# Side-chain swaps in a minibinder against a DUF397 protein

The target is a DUF397 domain-containing protein from Amycolatopsis.

Target sequence: MTTSPPRFADHEFRKAARSEPKQNCVRVARRDGWVEVRDDKLQGRPEYATRALRLTEADFDDYQMAVREGRQQVGHSLETVRRDSDGMYVFRHRDVPSIELEFTFDEVNAFLDGVVKGEFDLSAYAAA

Starting binder: QLSRKERLEQRAELLEERIKEKAKGKGKSGKDDEDYIYALFLYNAARYALENDDLDKASRIMRRAASYLQNQ

Computed backbone of the complex, before any changes:
Amino acid sequence: MTTSPPRFADHEFRKAARSEPKQNCVRVARRDGWVEVRDDKLQGRPEYATRALRLTEADFDDYQMAVREGRQQVGHSLETVRRDSDGMYVFRHRDVPSIELEFTFDEVNAFLDGVVKGEFDLSAYAAA
Amino acid sequence: QLSRKERLEQRAELLEERIKEKAKGKGKSGKDDEDYIYALFLYNAARYALENDDLDKASRIMRRAASYLQNQ
Repeated sequence: MTTSPPRFADHEFRKAARSEPKQNCVRVARRDGWVEVRDDKLQGRPEYATRALRLTEADFDDYQMAVREGRQQVGHSLETVRRDSDGMYVFRHRDVPSIELEFTFDEVNAFLDGVVKGEFDLSAYAAA
Repeated sequence: QLSRKERLEQRAELLEERIKEKAKGKGKSGKDDEDYIYALFLYNAARYALENDDLDKASRIMRRAASYLQNQ
């Protein structure tokens, strides 16, 4: 694993198959021990690349296993919380809390469906 | 007549709708934000168990999710 994240090309980002082609969604790229998470709603804005979450593949896979096993989150690198004021779901990195991605229930639900189906597993990126 | 797996899949669909309905309305404020996320994780863990044909596990997880939503 490299000590810094690679620069991901746009075509390396995947979304859940459950997301409609026109829907905004959680985008995930992974390679070389790193994962980057982006928000489709920010495409065409500077924030698309700068307001992105970067974490190790190990930390991302820990999150995926927590979802699959129904575990309560233990303050790991990637966290998902529901913001009570507006009901938005917030993804954030524990070590860089100034960067938050905001998603609707439907966007998160589609992403989690992809997690359950293995669509963001390393093998899914190799098969692409 | 539905198989056990098909009945559990229908239960999961109803659970998803219940979570979605609760996410639209005002929930309890403060520390209870974890309850919405945990219920959603439990729902997805049940779906994962169903895809792996572990029906007993799926049933247990869905029961826990329903109980968690009731205790809001």

Every structure and effect on binding here comes from a prediction model, so each is a presumably reasonable guess rather than a measurement.

## Lys28 to His, Leu42 to Gln, Tyr48 to Leu

What happens when the binder takes one loop swap and two in its second helix? The modelled interaction stays about the same, so the starting design remains the reference, the best so far.

His28, like the lysine, only grazes the target's Asp84. Gln42 adds a hydrogen bond to the backbone of the target's Gly70, while Leu48 keeps the target's Val116 but loses Arg68. Gains and losses may cancel.

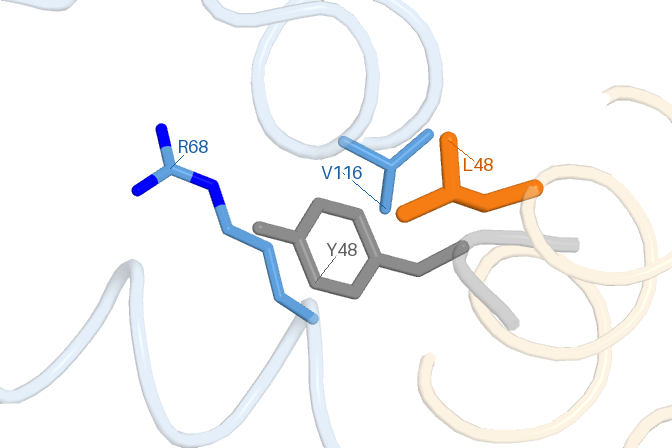
Tyr48 to Leu beside Arg68 and Val116, with the old side chain gray, the new one orange and target residues blue. Dashes in these pictures mark polar contacts in a single prediction; the text counts only contacts that most of the models share.

## Phe41 to Lys

What does a charge do in place of this ring in the second helix? It makes the modelled interaction weaker, and the swap is dropped.

Phe41 rests against the target's Tyr63, Ala66, Val67 and Gln73, whereas lysine scarcely reaches Val67. A flexible, charged chain is probably a poor substitute on this largely nonpolar patch.

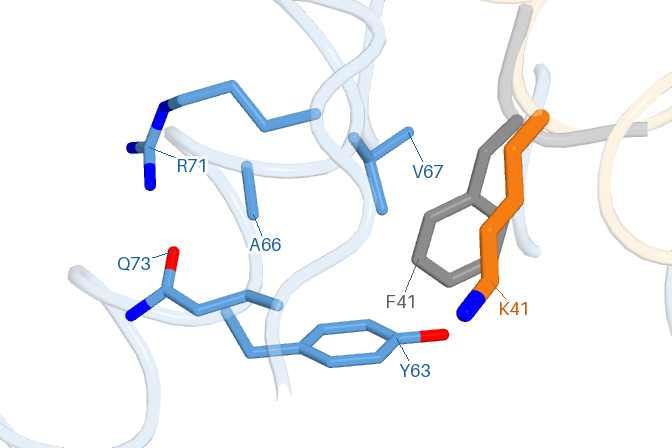
Phe41 to Lys, with the target's Tyr63, Ala66, Val67 and Gln73.

## Asn44 to His

How does histidine fare one turn further along? The modelled interaction gets stronger, and this design becomes the reference.

Asn44 lies against the target's Val67, Leu112 and Val116. Histidine keeps Leu112, shifts toward Asn109 and Asp113, and hydrogen-bonds to Asn109. A ring that both packs and bonds seems well suited to this boundary between nonpolar and polar surface.

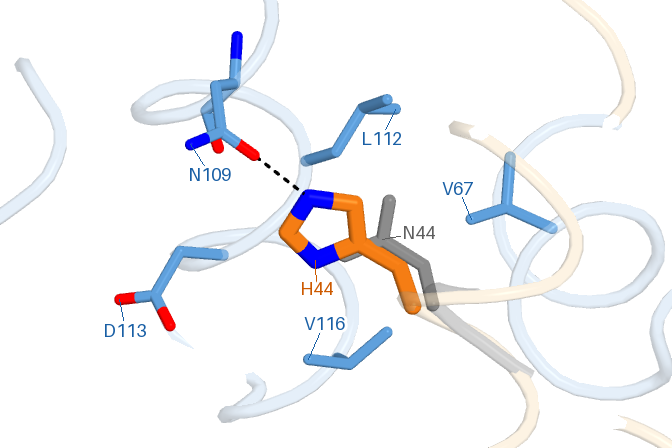
Asn44 to His, with the target's Val67, Asn109, Leu112, Asp113 and Val116.

## Asp32 to Glu, Tyr38 to Asn, His44 to Val

What follows from these three swaps in the second helix? A weaker modelled interaction, so none is kept.

Val44 touches the target's Leu112 and Val116 but cannot hydrogen-bond to Asn109. Asn38 gives up the tyrosine's bond to the target's Gly70 backbone and most of its contact with Gln72. Position 32 makes no steady contact either way. Both lost bonds could matter, and this round cannot separate them.

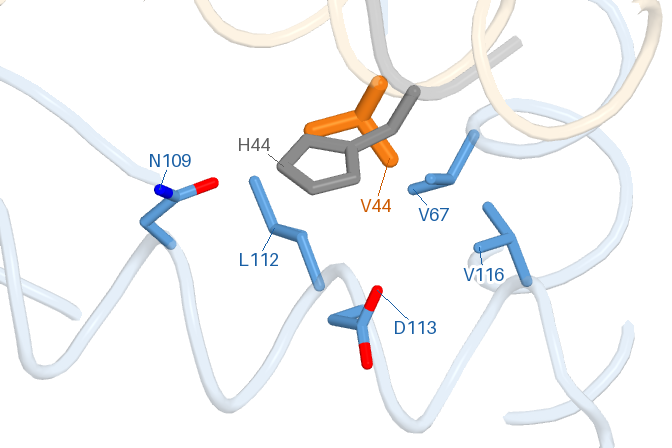
His44 to Val, with the target's Asn109, Leu112, Asp113 and Val116.

## Arg47 to Val

Does removing a positive charge late in the second helix matter? The modelled interaction hardly moves, and the reference stands.

Arg47 sits near the target's like-charged Arg18 and Lys117, while valine just brushes Val116. Any repulsion relieved is apparently too small to tell.

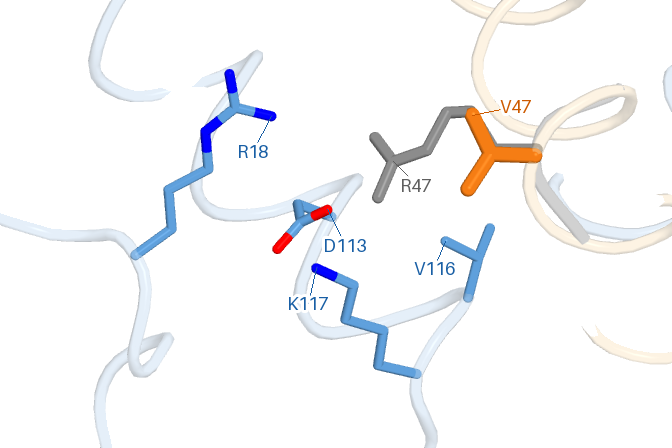
Arg47 to Val, with the target's Arg18, Asp113, Val116 and Lys117.

## Ile37 to Leu

What comes of moving a single methyl branch? The modelled interaction strengthens, and Leu37 joins the reference.

Both isomers reach from the second helix to the target's strand residues Thr80, Val81 and Tyr89. Leucine loses contact with Arg82, and the binder's Phe41 now meets the target's Val67. These contacts do not clearly explain the gain, though leucine's greater liking for helices may contribute.

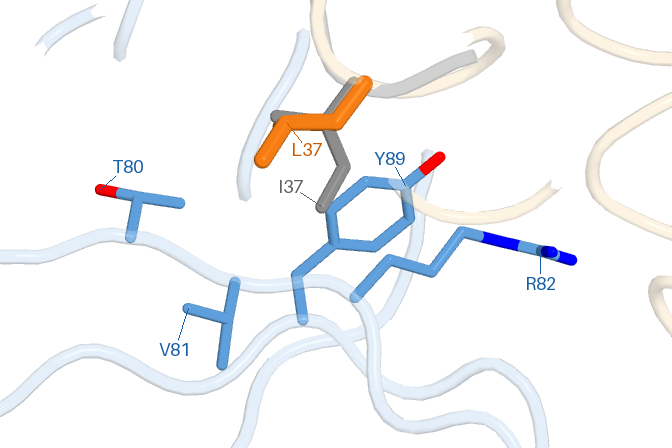
Ile37 to Leu, with the target's Thr80, Val81, Arg82 and Tyr89.

## Leu40 to Phe

And a larger hydrophobic residue midway along that helix? The modelled interaction is essentially unchanged, so Leu40 stays.

Leucine covers the target's Phe105 and Leu112, and the ring extends to Tyr89, Val108 and Asn109 as well. There is evidently room here, but touching more residues does not guarantee a better fit.

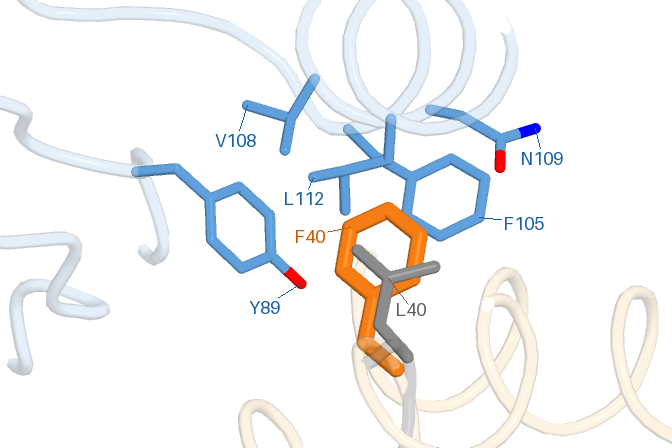
Leu40 to Phe, with the target's Tyr89, Phe105, Val108, Asn109 and Leu112.

## Gly30 to Lys, Asp33 to Asn, Leu42 to Asp

What happens when charges are rearranged along the second helix? The modelled interaction grows stronger, and all three swaps enter the reference.

Asp33 forms a salt bridge with the target's Arg82 but also lies near its negative Asp84. Neutral Asn33 hydrogen-bonds to Arg82 without that repulsion, and Lys30 reaches Asp84, where glycine made no steady contact. Asp42 largely lets go of the target's Gly70. A better charge match around Asp84 is plausible, although no single swap can claim the credit.

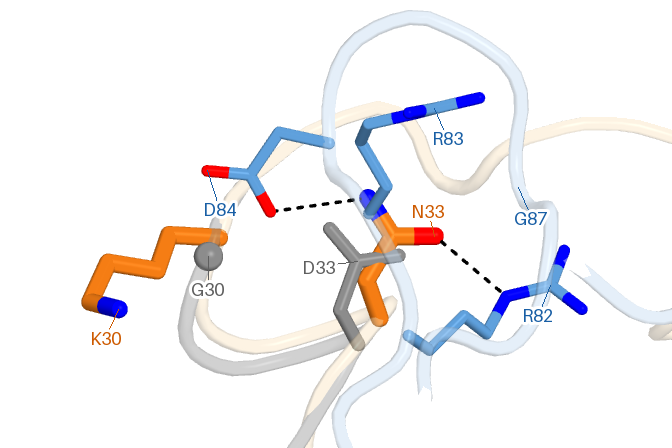
Asp33 to Asn and Gly30 to Lys, with the target's Arg82, Arg83, Asp84 and Gly87.

## Gly25 to Ala, Ala45 to Glu, Arg47 to Lys

How does the binder take a loop swap alongside two in the second helix? Its modelled interaction becomes much weaker, and all three are discarded.

Ala25 loses glycine's backbone hydrogen bond to the target's Arg82. Lys47 forms a salt bridge with the target's Asp113 but approaches the positive Arg18. Where Ala45 only skims the target's Val67 to Gly70, glutamate presses against Arg68 and Glu69. Crowding there may be responsible, but the cause is not isolated.

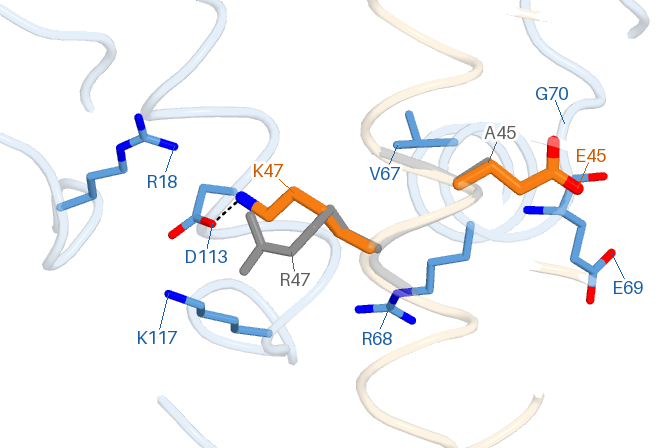
Ala45 to Glu and Arg47 to Lys, with the target's Arg18, Arg68, Glu69 and Asp113.

## Gly25 to Tyr

What does a bulky ring do at this loop position? It leaves the modelled interaction much as it is, and is not adopted.

Tyr25 preserves the hydrogen bond to the target's Arg82, which uses the binder's backbone. Glycine is therefore not essential, making side-chain bulk at 25 a less likely explanation for the previous round.

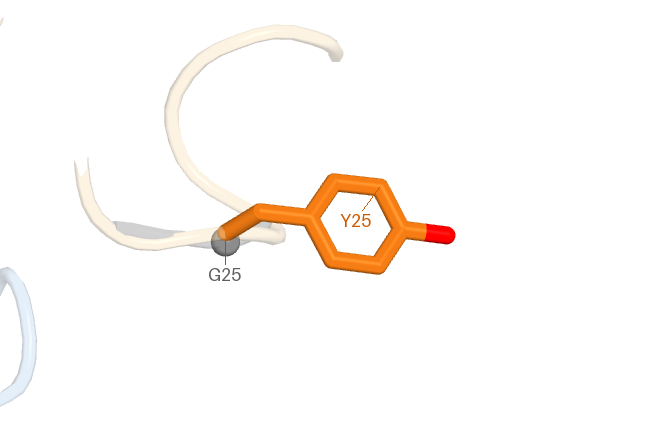
Gly25 to Tyr, with no target residue near enough to be drawn.

## Asn33 to Phe, Phe41 to Gln, Tyr43 to Lys

What if the second helix gains one ring and loses two? The modelled interaction weakens sharply, and the reference holds.

Phe33 still touches the target's Arg82 but cannot hydrogen-bond to it. Gln41 all but abandons the patch around the target's Tyr63, Val67, Thr80 and Leu112, and Lys43 brings positive charge near its Arg18. Each could hurt, and the loss at 41 echoes the lysine tried there.

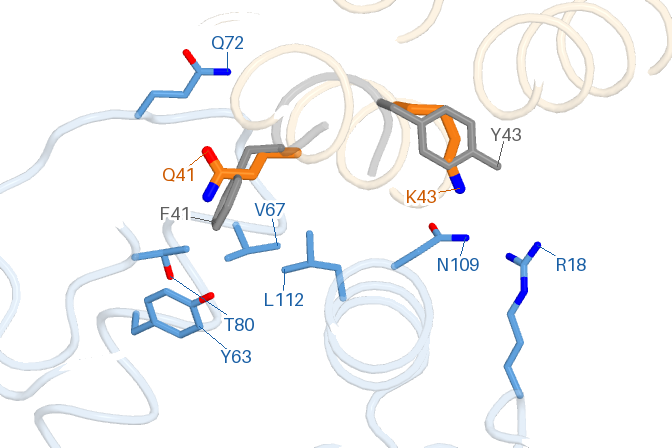
Phe41 to Gln and Tyr43 to Lys, with the target's Arg18, Tyr63, Val67, Thr80 and Leu112.

## Lys20 to Arg, Lys22 to Asp, Phe41 to Tyr

What do two swaps in the first helix and an added hydroxyl at 41 achieve? The modelled interaction shows no real change, so none carries forward.

Arg20 keeps the lysine's contact with the target's Phe105 and its salt bridge to Asp106, but nears Arg18. Asp22 loses a faint touch on the target's Arg82. Tyr41 retains most of the ring's packing and hydrogen-bonds to the target's Tyr63 and Thr80.

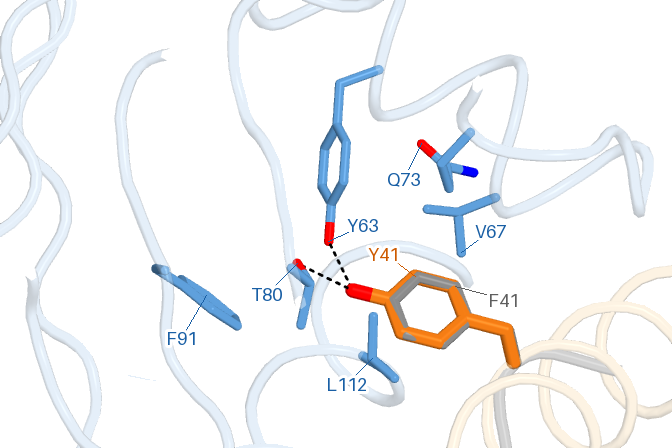
Phe41 to Tyr, with the target's Tyr63, Val67, Thr80 and Leu112.

## Ala23 to Asp

How about an acid near the end of the first helix? The modelled interaction holds level, and Ala23 remains.

Aspartate still touches the target's Phe105, adding a salt bridge and backbone hydrogen bond to Arg82 and a hydrogen bond to Tyr89. However, the binder's Gly25 loses its own bond to Arg82. That exchange, plus the cost of stripping water from a charge, may absorb the benefit.

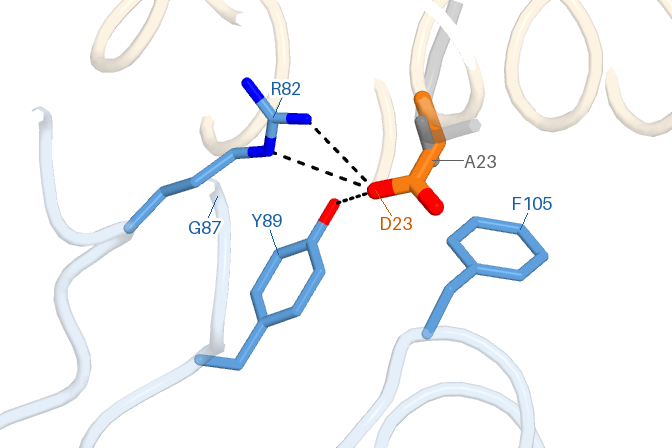
Ala23 to Asp, with the target's Arg82, Tyr89 and Phe105.

## Lys24 to Ala, Asn33 to Thr, Tyr36 to Leu

What do these swaps across the first two helices change? The modelled interaction is about as strong as before, and the reference is retained.

Position 24 has no steady contact in either form. Thr33 maintains the hydrogen bond to the target's Arg82, and Leu36 leans on that arginine as tyrosine did. The replacements appear to do the same jobs.

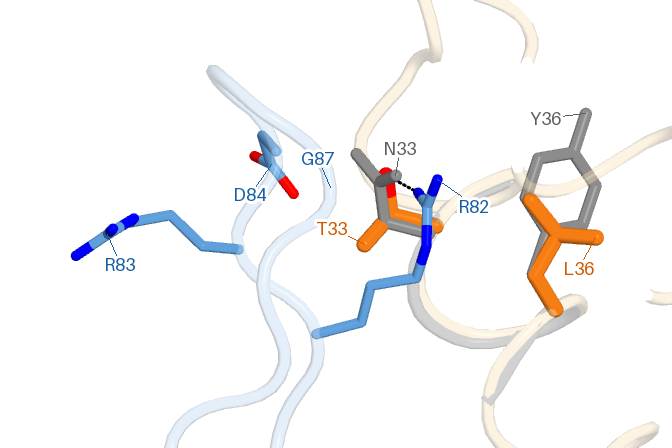
Asn33 to Thr and Tyr36 to Leu, with the target's Arg82 and Asp84.

## Phe41 to Tyr

What does this tyrosine do by itself? The modelled interaction gets neither stronger nor weaker, so Phe41 stays.

The hydroxyl again bonds to the target's Tyr63 and Thr80, and the ring still covers Val67 and Leu112. The new bonds may merely repay those the hydroxyl would have made with water.

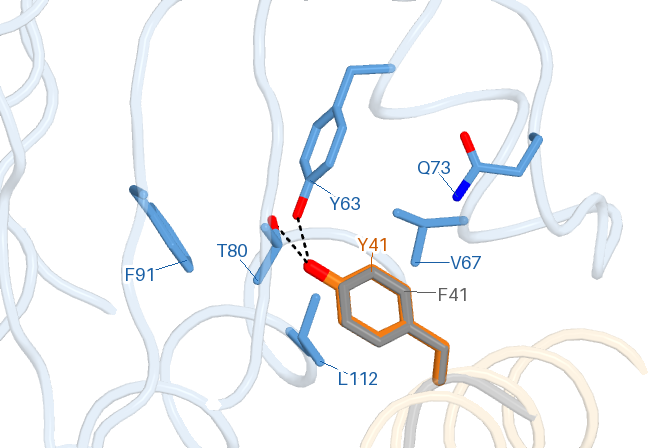
Phe41 to Tyr, with the target's Tyr63, Val67, Gln73, Thr80 and Leu112.

## Leu40 to Phe, Phe41 to Met, Ala45 to Asp

What happens when three central positions of the second helix change together? The modelled interaction is far weaker, and the swaps are rejected.

The binder can no longer be placed reliably, so its new contacts cannot be read. Phe40 was tolerated alone on an earlier reference, which turns suspicion toward the lost ring at 41 or the acid at 45. Both acids tried at 45 accompany large drops, though neither is tested alone.

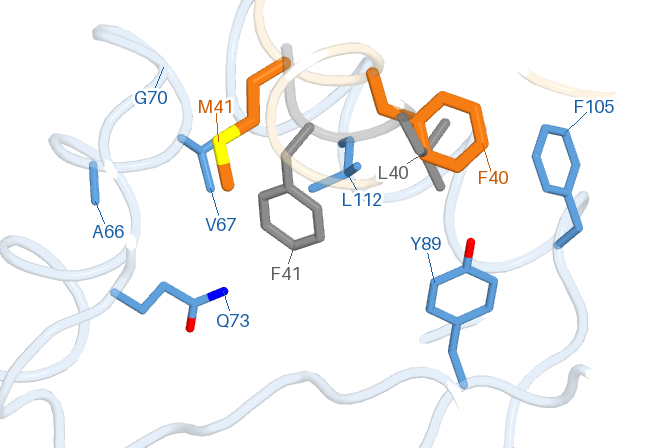
Phe41 to Met and Leu40 to Phe, with the target's Val67, Tyr89, Phe105 and Leu112.

## Asn33 to Ser, Tyr36 to Val, Phe41 to Leu

What is the effect of shrinking three side chains on this helix? Little changes in the modelled interaction, and the reference stays put.

Ser33 and Val36 both touch the target's Arg82, though the hydrogen bond from 33 is gone. Leu41 keeps only the target's Leu112. In this combination, neither that bond nor a ring at 41 is essential, so nonpolar character at 41 may matter more than aromaticity.

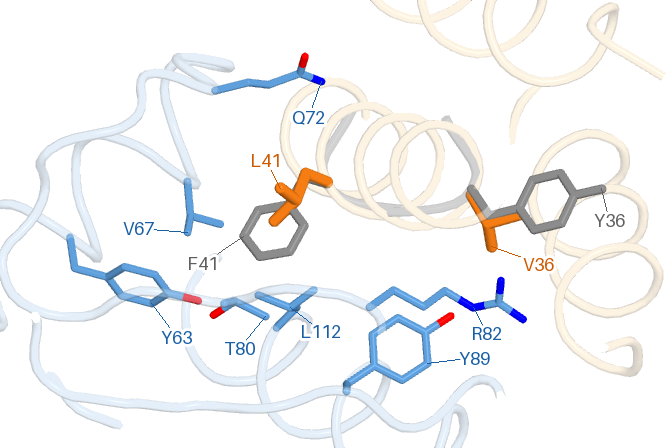
Phe41 to Leu and Tyr36 to Val, with the target's Tyr63, Val67, Arg82 and Leu112.

## Tyr68 to Leu

Does a swap in the third helix register? The modelled interaction is practically the same, and Tyr68 is kept.

Neither side chain touches the target consistently, which probably explains the indifference.

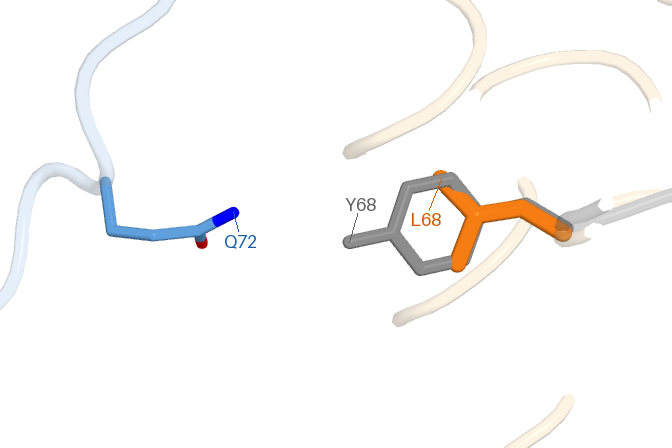
Tyr68 to Leu, with the target's Gln72.

## Ala23 to Ser

What does a small hydroxyl bring to the first helix? No appreciable change in the modelled interaction, so the reference keeps alanine.

Ser23 stays against the target's Phe105 and adds a backbone hydrogen bond to Arg82. That bond comes and goes in other rounds without tracking the outcome, so it probably counts for little.

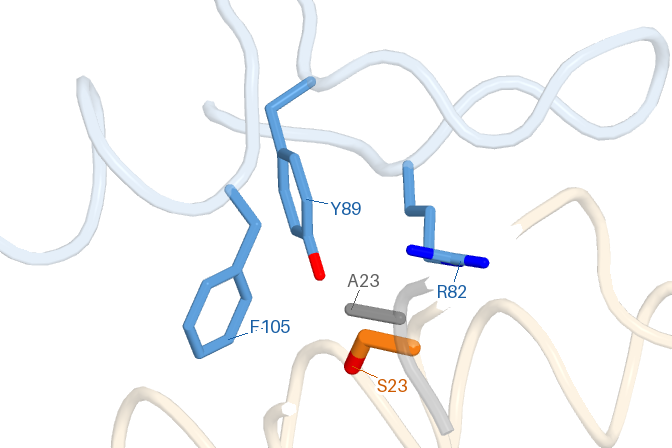
Ala23 to Ser, with the target's Arg82, Tyr89 and Phe105.

## The resulting design

The best design carries Gly30 to Lys, Asp33 to Asn, Ile37 to Leu, Leu42 to Asp and Asn44 to His. Its modelled interaction is far stronger than the starting binder's, and its interface is predicted with confidence.

Final binder: QLSRKERLEQRAELLEERIKEKAKGKGKSKKDNEDYLYALFDYHAARYALENDDLDKASRIMRRAASYLQNQ

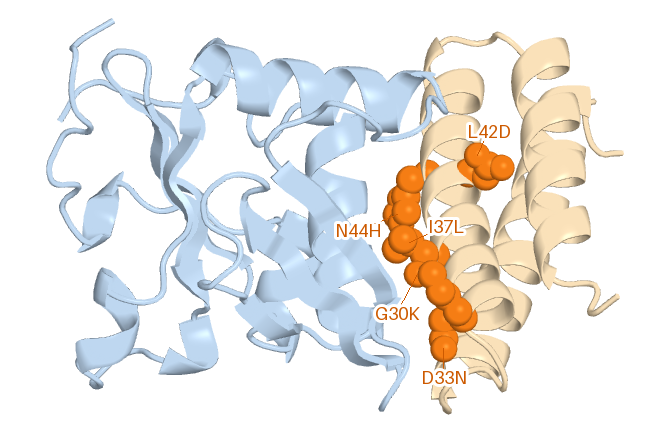
The whole final complex, with the target pale blue, the binder pale orange and side chains that differ from the start as orange spheres.

## What this target wants from a binder

The predictions favor a nonpolar face on the binder's second helix. Leu37 meets the target's Thr80, Val81 and Tyr89, and is preferred to isoleucine. Leucine or phenylalanine at 40 covers the target's Phe105 and Leu112. Phenylalanine or tyrosine at 41 fills the patch around its Tyr63 and Val67, with leucine tolerated in one combination.

Around that core, they favor histidine at 44, packing on the target's Leu112 and bonding to Asn109. Near the target's Arg82 and Asp84, they favor a small, neutral polar residue at 33, which arrived together with Lys30 and Asp42. The first helix adds contacts present from the start: the binder's Ile19 and Lys20 rest on the target's Phe105, while its Glu16 and Lys20 pair with the target's Arg18 and Asp106.

The predictions argue against lysine at 41 and, less certainly, against glutamine there, valine at 44 and acids at 45. Extra hydrogen bonds from 23 or 41 and extra bulk at 40 bring no predicted gain.